Client: The target is an SH3 domain-containing protein from Paracoccaceae, possibly just one domain of it: MRMLPCLFALSLISGPALAAGGTWELVAESGGCRVTLVPEMVDDGIFFVDRGEADCGPDIGRITGYALNDDGGEIVFYSTFEGVDLVGQMTRDAEGLYRGTLRNGMVVRMEHQSGQKGIADPRTGLTTGEDIAPAFSESEDETTPPSAEIPEETAPPGNCRTYTGGRSCVEEEDLEAPALGQLQTLTRMNLRDAPNAAGARVGQAEAGTCFTVSLCDSDAEGRLWCSVSTETLSGWVLKQDATTVYSRNSCL

The starting design is a 68-residue minibinder: QTLFEMLRGLFNYIEEKGSISNMKLLIDYIKIVIAKTEDEEDKEKLEALLEKAQQVLAQLEEDDKKAP

In silico complex, binder last:
């Protein structure tokens, strides 16, 4: 009888939670949102879905957790933190692609964008996919950290704008609207829903964030605001005011 | 993996990302877990984590107010 009960016990104790990784585009009819699947648990067997500061809308925005079933053939989404509530589920249609429905019947898909797409046991780091990369979205960023070329000990200028956090006059290439349609933030910056300081905050970017710029506009007080975007974040940022420039006009 | 270890791991991730929204959610969740925890030693660990998370949130919000 020692061998017969082992199959029972094996099914009860041999179910380690599996996690995914990487950045995915999660799309429903009501809109899309870039999310990171994180191998950090929020509950037993449920892992964190990181949406950052993004507004993913009312349907996708409820998602804060995920679980993998059937060796990653199925992903289930949850609203967590105030109790565990099922939001939807998907099945793997192809490598890096899930399709399914939310509990409200909305059709959704999720497509891999960058980083790890394999399945991992977060305790061991072992995966069952070809892409064995335990780091989250790490390789998504090909950036070599740019060195600031700004001389910080330069005396305050009499009549030039300065870079935020510094005392050096801004170089001409970094003034005004970006000619190449890019900017890189020099400080942590709010994104607003309007090109003025009264606009509601709709997001925030870390220093060093590279944005695509669509246009820039001056407010009533002579501040220059730029409409910017990444794959997951968009809004208006303060490019410069009368004294200070908050971004470079290129991404390094 | 204990519940405390799970929450500490999640805290470390959220702190590294600097997410105000996620830190607020975590703080609310830790409070719920503390309210349901009977073991005094576990509760003390959770309360220490809560205090640290609140300090980090306060710093993130201060930095956010200074953001242009």
């Amino acid at each position: 009888m020692r061998m017969l009960p082992c199959l029972f016990a094996l099914s009860l104790i041999s179910g380690p939670a599996l996690a995914a990784g990487g950045t995915w585009e999660l799309v429903a009819e009501s809109g899309g949102c870039r999310v990171t699947l994180v191998p950090e648990m929020v509950d037993d067997g449920i892992f964190f879905v990181d949406r950052g500061e993004a507004d993913c809308g009312p349907d996708i925005g409820r998602i804060t957790g995920y679980a993998l079933n059937d060796d990653g053939g199925e992903i289930v989404f949850y609203s967590t933190f105030e109790g565990v509530d099922l939001v939807g589920q998907m099945t793997r249609d192809a490598e890096g692609l899930y399709r399914g429905t939310l509990r409200n019947g909305m059709v959704v898909r999720m497509e891999h964008q960058s980083g790890q797409k394999g399945i991992a046991d977060p305790r061991t780091g072992l995966t069952t996919g070809e892409d064995i990369a335990p780091a989250f979205s790490e390789s998504e960023d090909e950036t070599t950290p740019p060195s600031a070329e700004i001389p910080e000990e330069t005396a305050p200028p009499g009549n030039c704008r300065t870079y935020t956090g510094g005392r050096s006059c801004v170089e001409e290439e970094d003034l005004e609207a970006p000619a190449l349609g890019q900017l890189q933030t020099l400080t942590r910056m709010n994104l607003r829903d309007a090109p003025n300081a009264a606009g509601a905050r709709v997001g925030q970017a870390e220093a060093g964030t590279c944005f695509t710029v669509s246009l820039c506009d001056s407010d009533a007080e002579g501040r220059l605001w730029c409409s910017v975007s990444t794959e997951t974040l968009s809004g208006w940022v303060l490019k410069q005011d009368a004294t200070t420039v908050y971004s470079r006009n290129s991404c390094l | 993996q204990t519940l405390f270890e799970m929450l500490r791991g999640l805290f470390n991730y959220i702190e590294e990302k600097g997410s105000i929204s996620n830190m607020k959610l975590l703080i609310d969740y830790i409070k719920i877990v503390i309210a349901k925890t009977e073991d005094e030693e576990d509760k003390e660990k959770l309360e220490a984590l809560l205090e640290k998370a609140q300090q980090v949130l306060a710093q993130l919000e201060e930095d956010d107010k200074k953001a242009p």

How does it sit?

Consultant: All the structures and outcomes here are computed, and no experiment supports them. The binder has three helices. On the first, Met6 lies against the target's Met41 and Asp43, while Leu10, Tyr13 and Ile14 gather around the target's Phe48. The binder's Tyr13 and Asn22 hydrogen-bond to target Asp50, and its Ser19, Ile20 and Ser21 to target Glu53. At the far end, binder Asp64 forms a salt bridge with target Arg201, and the tail reaches target Asn190.

Client: What happens with tyrosine 13 to isoleucine?

Consultant: That design ranks far lower. In helix 1, Tyr13 rests on the target's Val38, Glu40, Phe48 and Asp50, hydrogen-bonding to the last. With isoleucine, the model finds no reliable placement for the binder. The position probably needs the ring's breadth, its hydroxyl, or both.

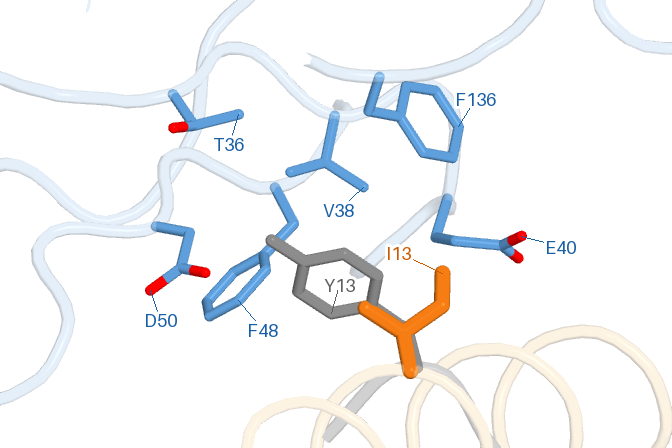
Tyrosine 13 to isoleucine, overlaid on the earlier pose near target Val38, Glu40, Phe48 and Asp50, with the old side chain gray, the new one orange and target residues blue. Each close-up shows one of several predicted models, with close polar atoms joined by dashes; a bond that most other predictions lack is treated as absent in the text.

Client: And isoleucine 20 to aspartate, serine 21 to glutamate and proline 68 to tryptophan together?

Consultant: A much weaker binder is expected. Positions 20 and 21, opening helix 2, still make backbone hydrogen bonds to target Glu53, but now put negative charges beside it. The pose shifts, and the tail's Trp68 keeps target Tyr246 while losing Met189 and Asn190. Repulsion is a plausible cause, though no mutation is isolated.

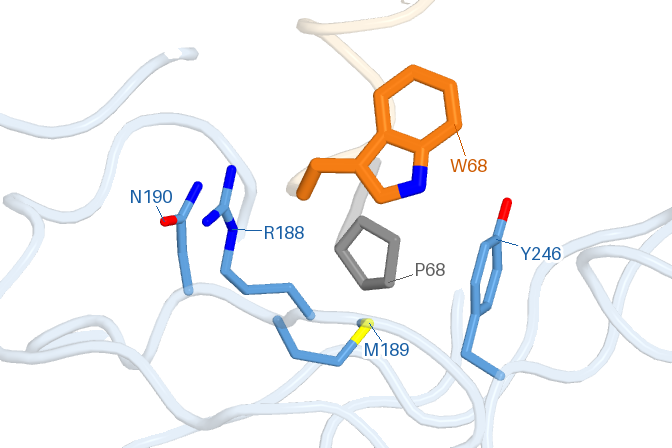
Proline 68 to tryptophan, with target Arg188, Met189, Asn190 and Tyr246.

Client: What about proline 68 to lysine alone?

Consultant: The ranking is essentially unchanged, so the starting design remains the current lead. Pro68 lies on the target's Met189 and Tyr246 and bonds backbone to backbone with Asn190. Lysine finds no lasting partner, and the pose moves. Those tail contacts appear dispensable.

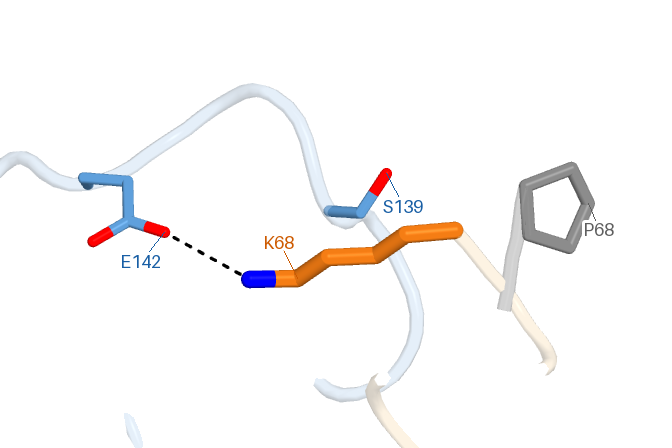
Proline 68 to lysine, with target Ser139 and Glu142.

Client: Suppose we combine methionine 6 to phenylalanine, asparagine 22 to tyrosine and aspartate 42 to glutamate.

Consultant: By the model, that is far less likely to bind, and no trustworthy pose emerges. The binder's Asp42, in helix 3, has no steady contact to lose, whereas Met6 and Asn22 both touch the target. A bulky tyrosine might not fit Asn22's place by target Phe48 and Asp50, but the effects cannot be separated.

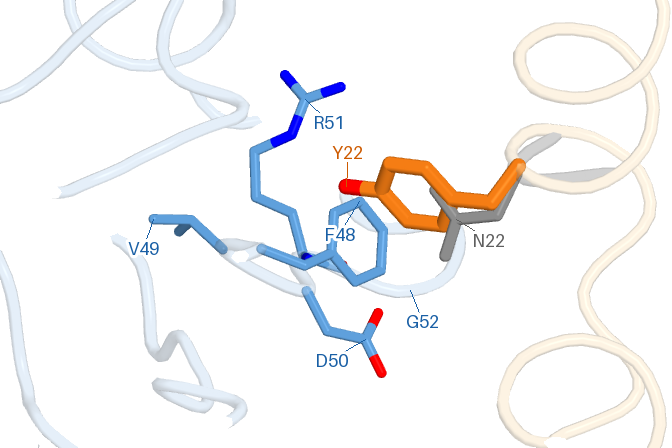
Asparagine 22 to tyrosine, overlaid on the earlier pose near target Phe48 and Asp50.

Client: How does leucine 60 to isoleucine fare?

Consultant: It ranks higher and becomes the current lead, so Ile60 carries forward. Leu60, in helix 3, makes no consistent contact, and isoleucine only grazes target Arg201. That hardly explains the gain. Branching closer to the backbone may subtly change how the helix sits.

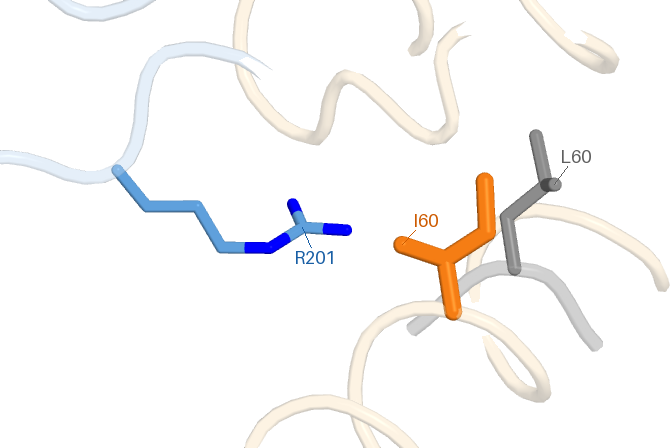
Leucine 60 to isoleucine, with target Arg201.

Client: On that background, what does lysine 17 to glutamine do?

Consultant: It drops the design far below the current lead. Lys17, late in helix 1, touches and hydrogen-bonds to target Thr232. Glutamine gives up the positive charge, leans on target Leu233 and makes a backbone bond with Gln204. The binder's Tyr13 and Ile60 gain hydrogen bonds, but Ser19 loses its bond to target Glu53, and Pro68 leaves target Thr187. The wider rearrangement may be the cost.

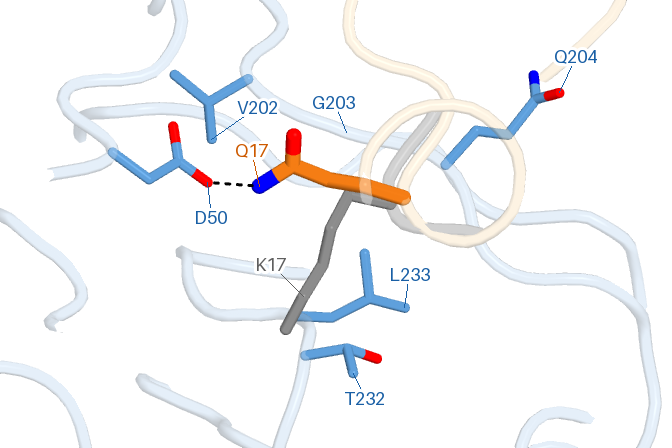
Lysine 17 to glutamine, with target Gln204, Thr232 and Leu233.

Client: And asparagine 22 to glutamine?

Consultant: This is expected to be a far weaker binder. From helix 2, Asn22 sits against target Phe48 and hydrogen-bonds to Asp50. Glutamine offers the same amide one carbon farther out, yet the model can no longer place the binder with confidence. Length seems critical, which also fits the design containing tyrosine here.

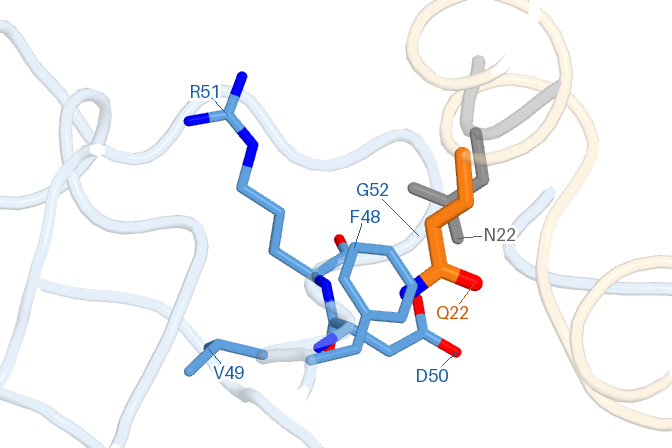
Asparagine 22 to glutamine, overlaid on the earlier pose near target Phe48 and Asp50.

Client: Where does methionine 6 to glutamine land?

Consultant: Lower than the current lead. Met6, early in helix 1, covers target Met41 and Asp43, while glutamine holds only Met41. The binder's Lys17 also loses its bond to target Thr232. A flexible, nonpolar chain probably suits this surface better than an amide of similar length.

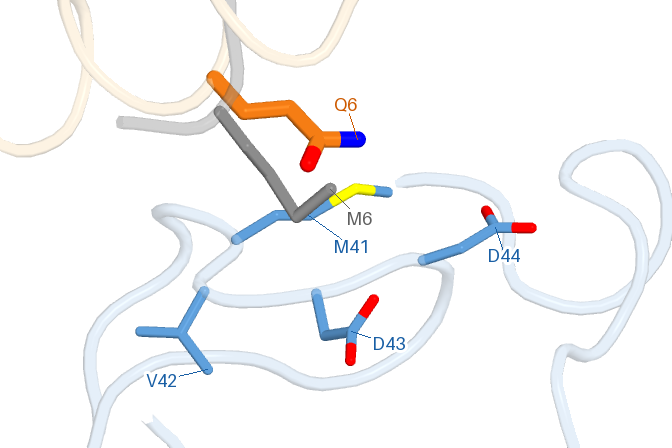
Methionine 6 to glutamine, with target Met41, Val42, Asp43 and Asp44.

Client: What if we change leucine 10 to alanine?

Consultant: Binding becomes much less likely, by the model. Leu10 reaches from helix 1 onto the target's Val42 and Phe48, and with alanine there is no dependable pose. A lone methyl group presumably leaves that hydrophobic patch uncovered.

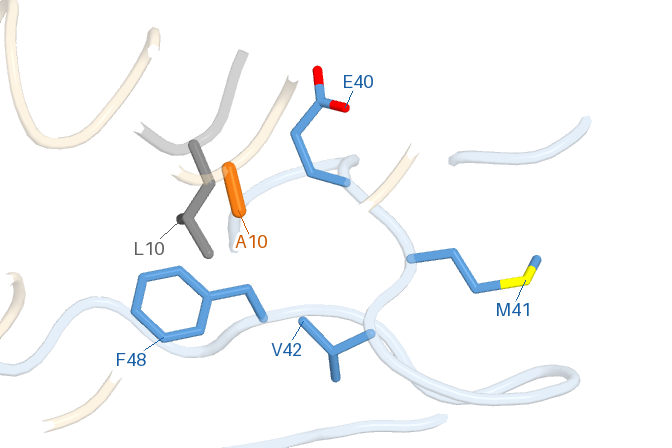
Leucine 10 to alanine, with target Glu40, Met41, Val42 and Phe48.

Client: And isoleucine 32 to valine?

Consultant: It ranks about level, and the current lead stays. Ile32, in helix 2, merely brushes target Phe81 and Glu82, and the shorter valine loses even that. The bond from binder Lys17 to target Thr232 also disappears, suggesting that its loss alone does not explain the drops with glutamine at 6 or 17.

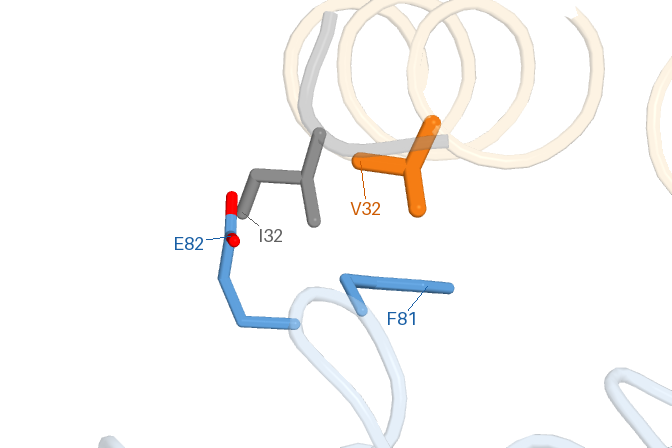
Isoleucine 32 to valine, with target Phe81 and Glu82.

Client: Take leucine 10 to arginine, aspartate 64 to tryptophan and alanine 67 to arginine together.

Consultant: The combination ranks far lower, with no credible pose. Arg10 would bring a charge to the target's Val42 and Phe48, and Trp64, in helix 3, cannot form the salt bridge with target Arg201. The tail's Ala67 only skims target Arg188, Asn190 and Gln204. Given the alanine result, position 10 could be enough, but the others may contribute.

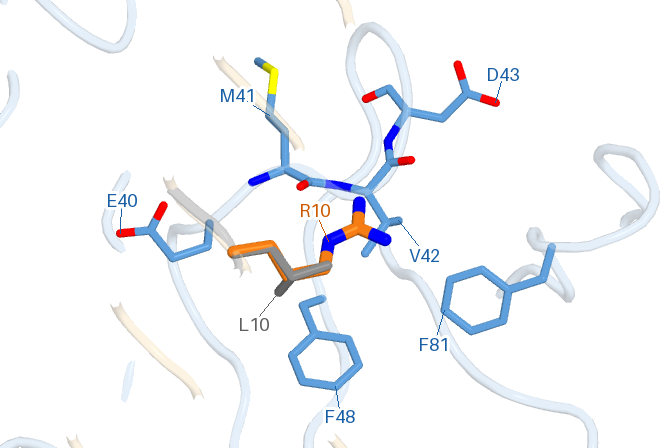
Leucine 10 to arginine, overlaid on the earlier pose near target Glu40, Val42 and Phe48.

Client: How about tyrosine 29 to phenylalanine?

Consultant: Predicted binding is about the same, and the mutation is not kept. Tyr29, in helix 2, hydrogen-bonds to the backbone of target Val42 and rests on Phe81. Phenylalanine retains only the ring contact. Meanwhile binder Met6 picks up target Val42, and Lys17 lets go of target Thr232. The hydroxyl looks optional here.

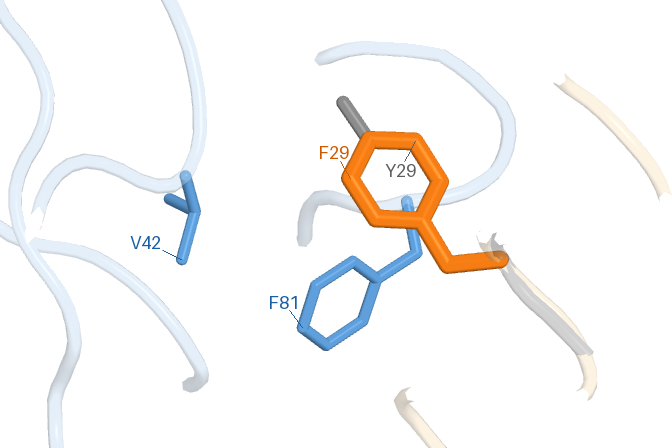
Tyrosine 29 to phenylalanine, with target Val42 and Phe81.

Client: What comes of methionine 6 to phenylalanine, glutamate 16 to alanine and aspartate 64 to valine?

Consultant: The model expects a much weaker binder. Phe6 adds target Val42 to methionine's contacts. In helix 1, Glu16 has no steady partner, and alanine just grazes target Gln204 and Glu206. Val64 still touches target Arg201 but cannot pair with its charge. The lost salt bridge is a reasonable suspect, though Phe6 also appears only in designs that rank far lower.

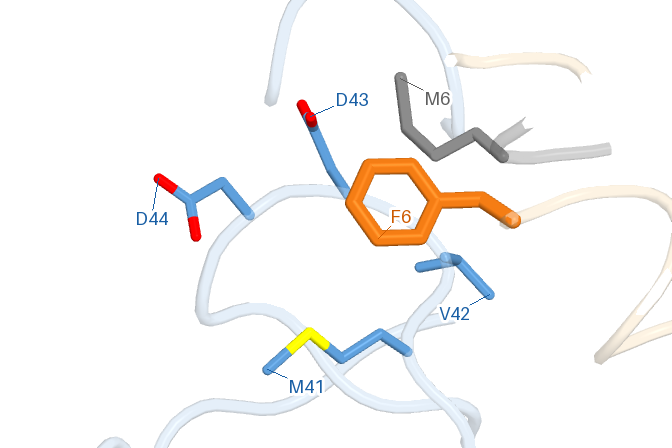
Methionine 6 to phenylalanine, with target Met41, Val42, Asp43 and Asp44.

Client: And isoleucine 20 to proline?

Consultant: The rank barely moves, leaving the current lead in place. Ile20 makes a backbone hydrogen bond to target Glu53 and touches Arg201. Proline has no backbone hydrogen to donate and simply lies against Glu53, while binder Pro68 loses its bond to target Asn190. Proline often fits the start of a helix, which may explain the tolerance.

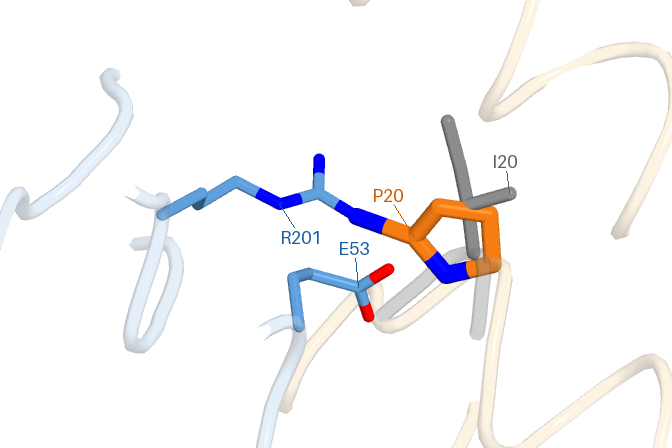
Isoleucine 20 to proline, with target Glu53 and Arg201.

Client: What does alanine 67 to isoleucine give?

Consultant: A design about as likely to bind, by the model, so it is not adopted. The larger tail residue settles onto target Arg188, Met189 and Asn190, with a backbone bond to Asn190. However, the binder's Ile20 and Asp64 stop packing against target Arg201, and Lys17 loses its bond to target Thr232. The gains and losses may cancel.

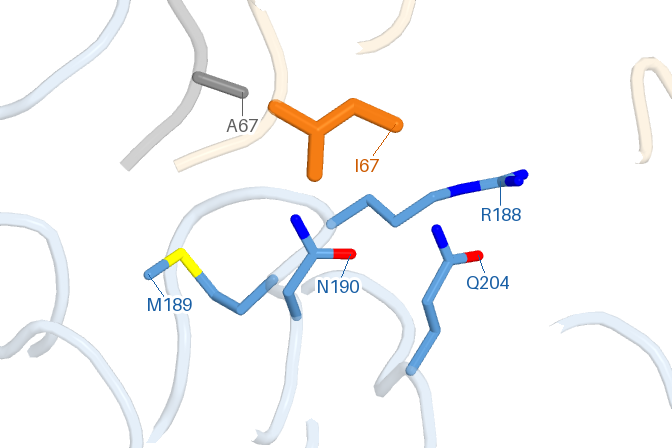
Alanine 67 to isoleucine, with target Arg188, Met189, Asn190 and Gln204.

Client: And glycine 9 to proline, glycine 18 to glutamine and alanine 53 to serine?

Consultant: This design ranks far higher and becomes the current lead, with all three mutations kept. Pro9, in helix 1, skims target Glu40 just as glycine does. In the following loop, Gln18 trades glycine's backbone bond to target Arg201 for glancing contact with Arg188 and Gln204. Binder position 53, in helix 3, has no steady contact either way.

Elsewhere, the binder's Leu3, Met6 and Leu7 gain the target's Asp43, Asp44 and Val42 respectively, while Tyr13 leaves target Phe48 and Tyr29 leaves target Phe81. Replacing flexible glycines may reshape helix 1 and bring its start onto the target, but no single mutation can be credited.

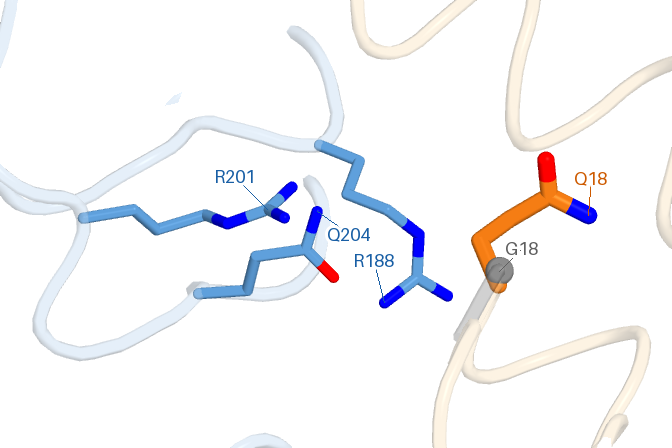
Glycine 18 to glutamine, with target Arg188, Arg201 and Gln204.

Client: Which design is best overall?

Consultant: That one, carrying Pro9, Gln18, Ser53 and Ile60. It ranks far above the start, with a confidently predicted interface. Its sequence is: QTLFEMLRPLFNYIEEKQSISNMKLLIDYIKIVIAKTEDEEDKEKLEALLEKSQQVLAQIEEDDKKAP

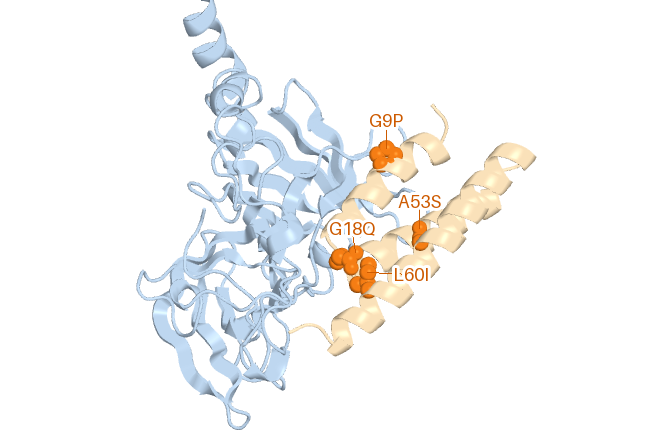
The final complex, with the target pale blue, the binder pale orange and side chains that differ from the start as orange spheres.

Client: So what does this target want from a binder?

Consultant: The predictions favor nonpolar cover from helix 1 across the target's stretch from Met41 to Asp44 and onto Phe48, with methionine at binder position 6 and a full-sized hydrophobic residue such as leucine at 10. Around target Asp50, they favor a tyrosine at 13 and the short amide of asparagine at 22. They also favor keeping Lys17, Ile60 and the combination of Pro9, Gln18 and Ser53, although the reasons are less clear.

More tentatively, keep the binder's Asp64 opposite target Arg201, and keep acidic side chains away from target Glu53. Binder positions 20, 29, 32, 67 and 68 each tolerate a change, without predicted gain. Above all, avoid shrinking Leu10, removing the ring of Tyr13 or lengthening Asn22.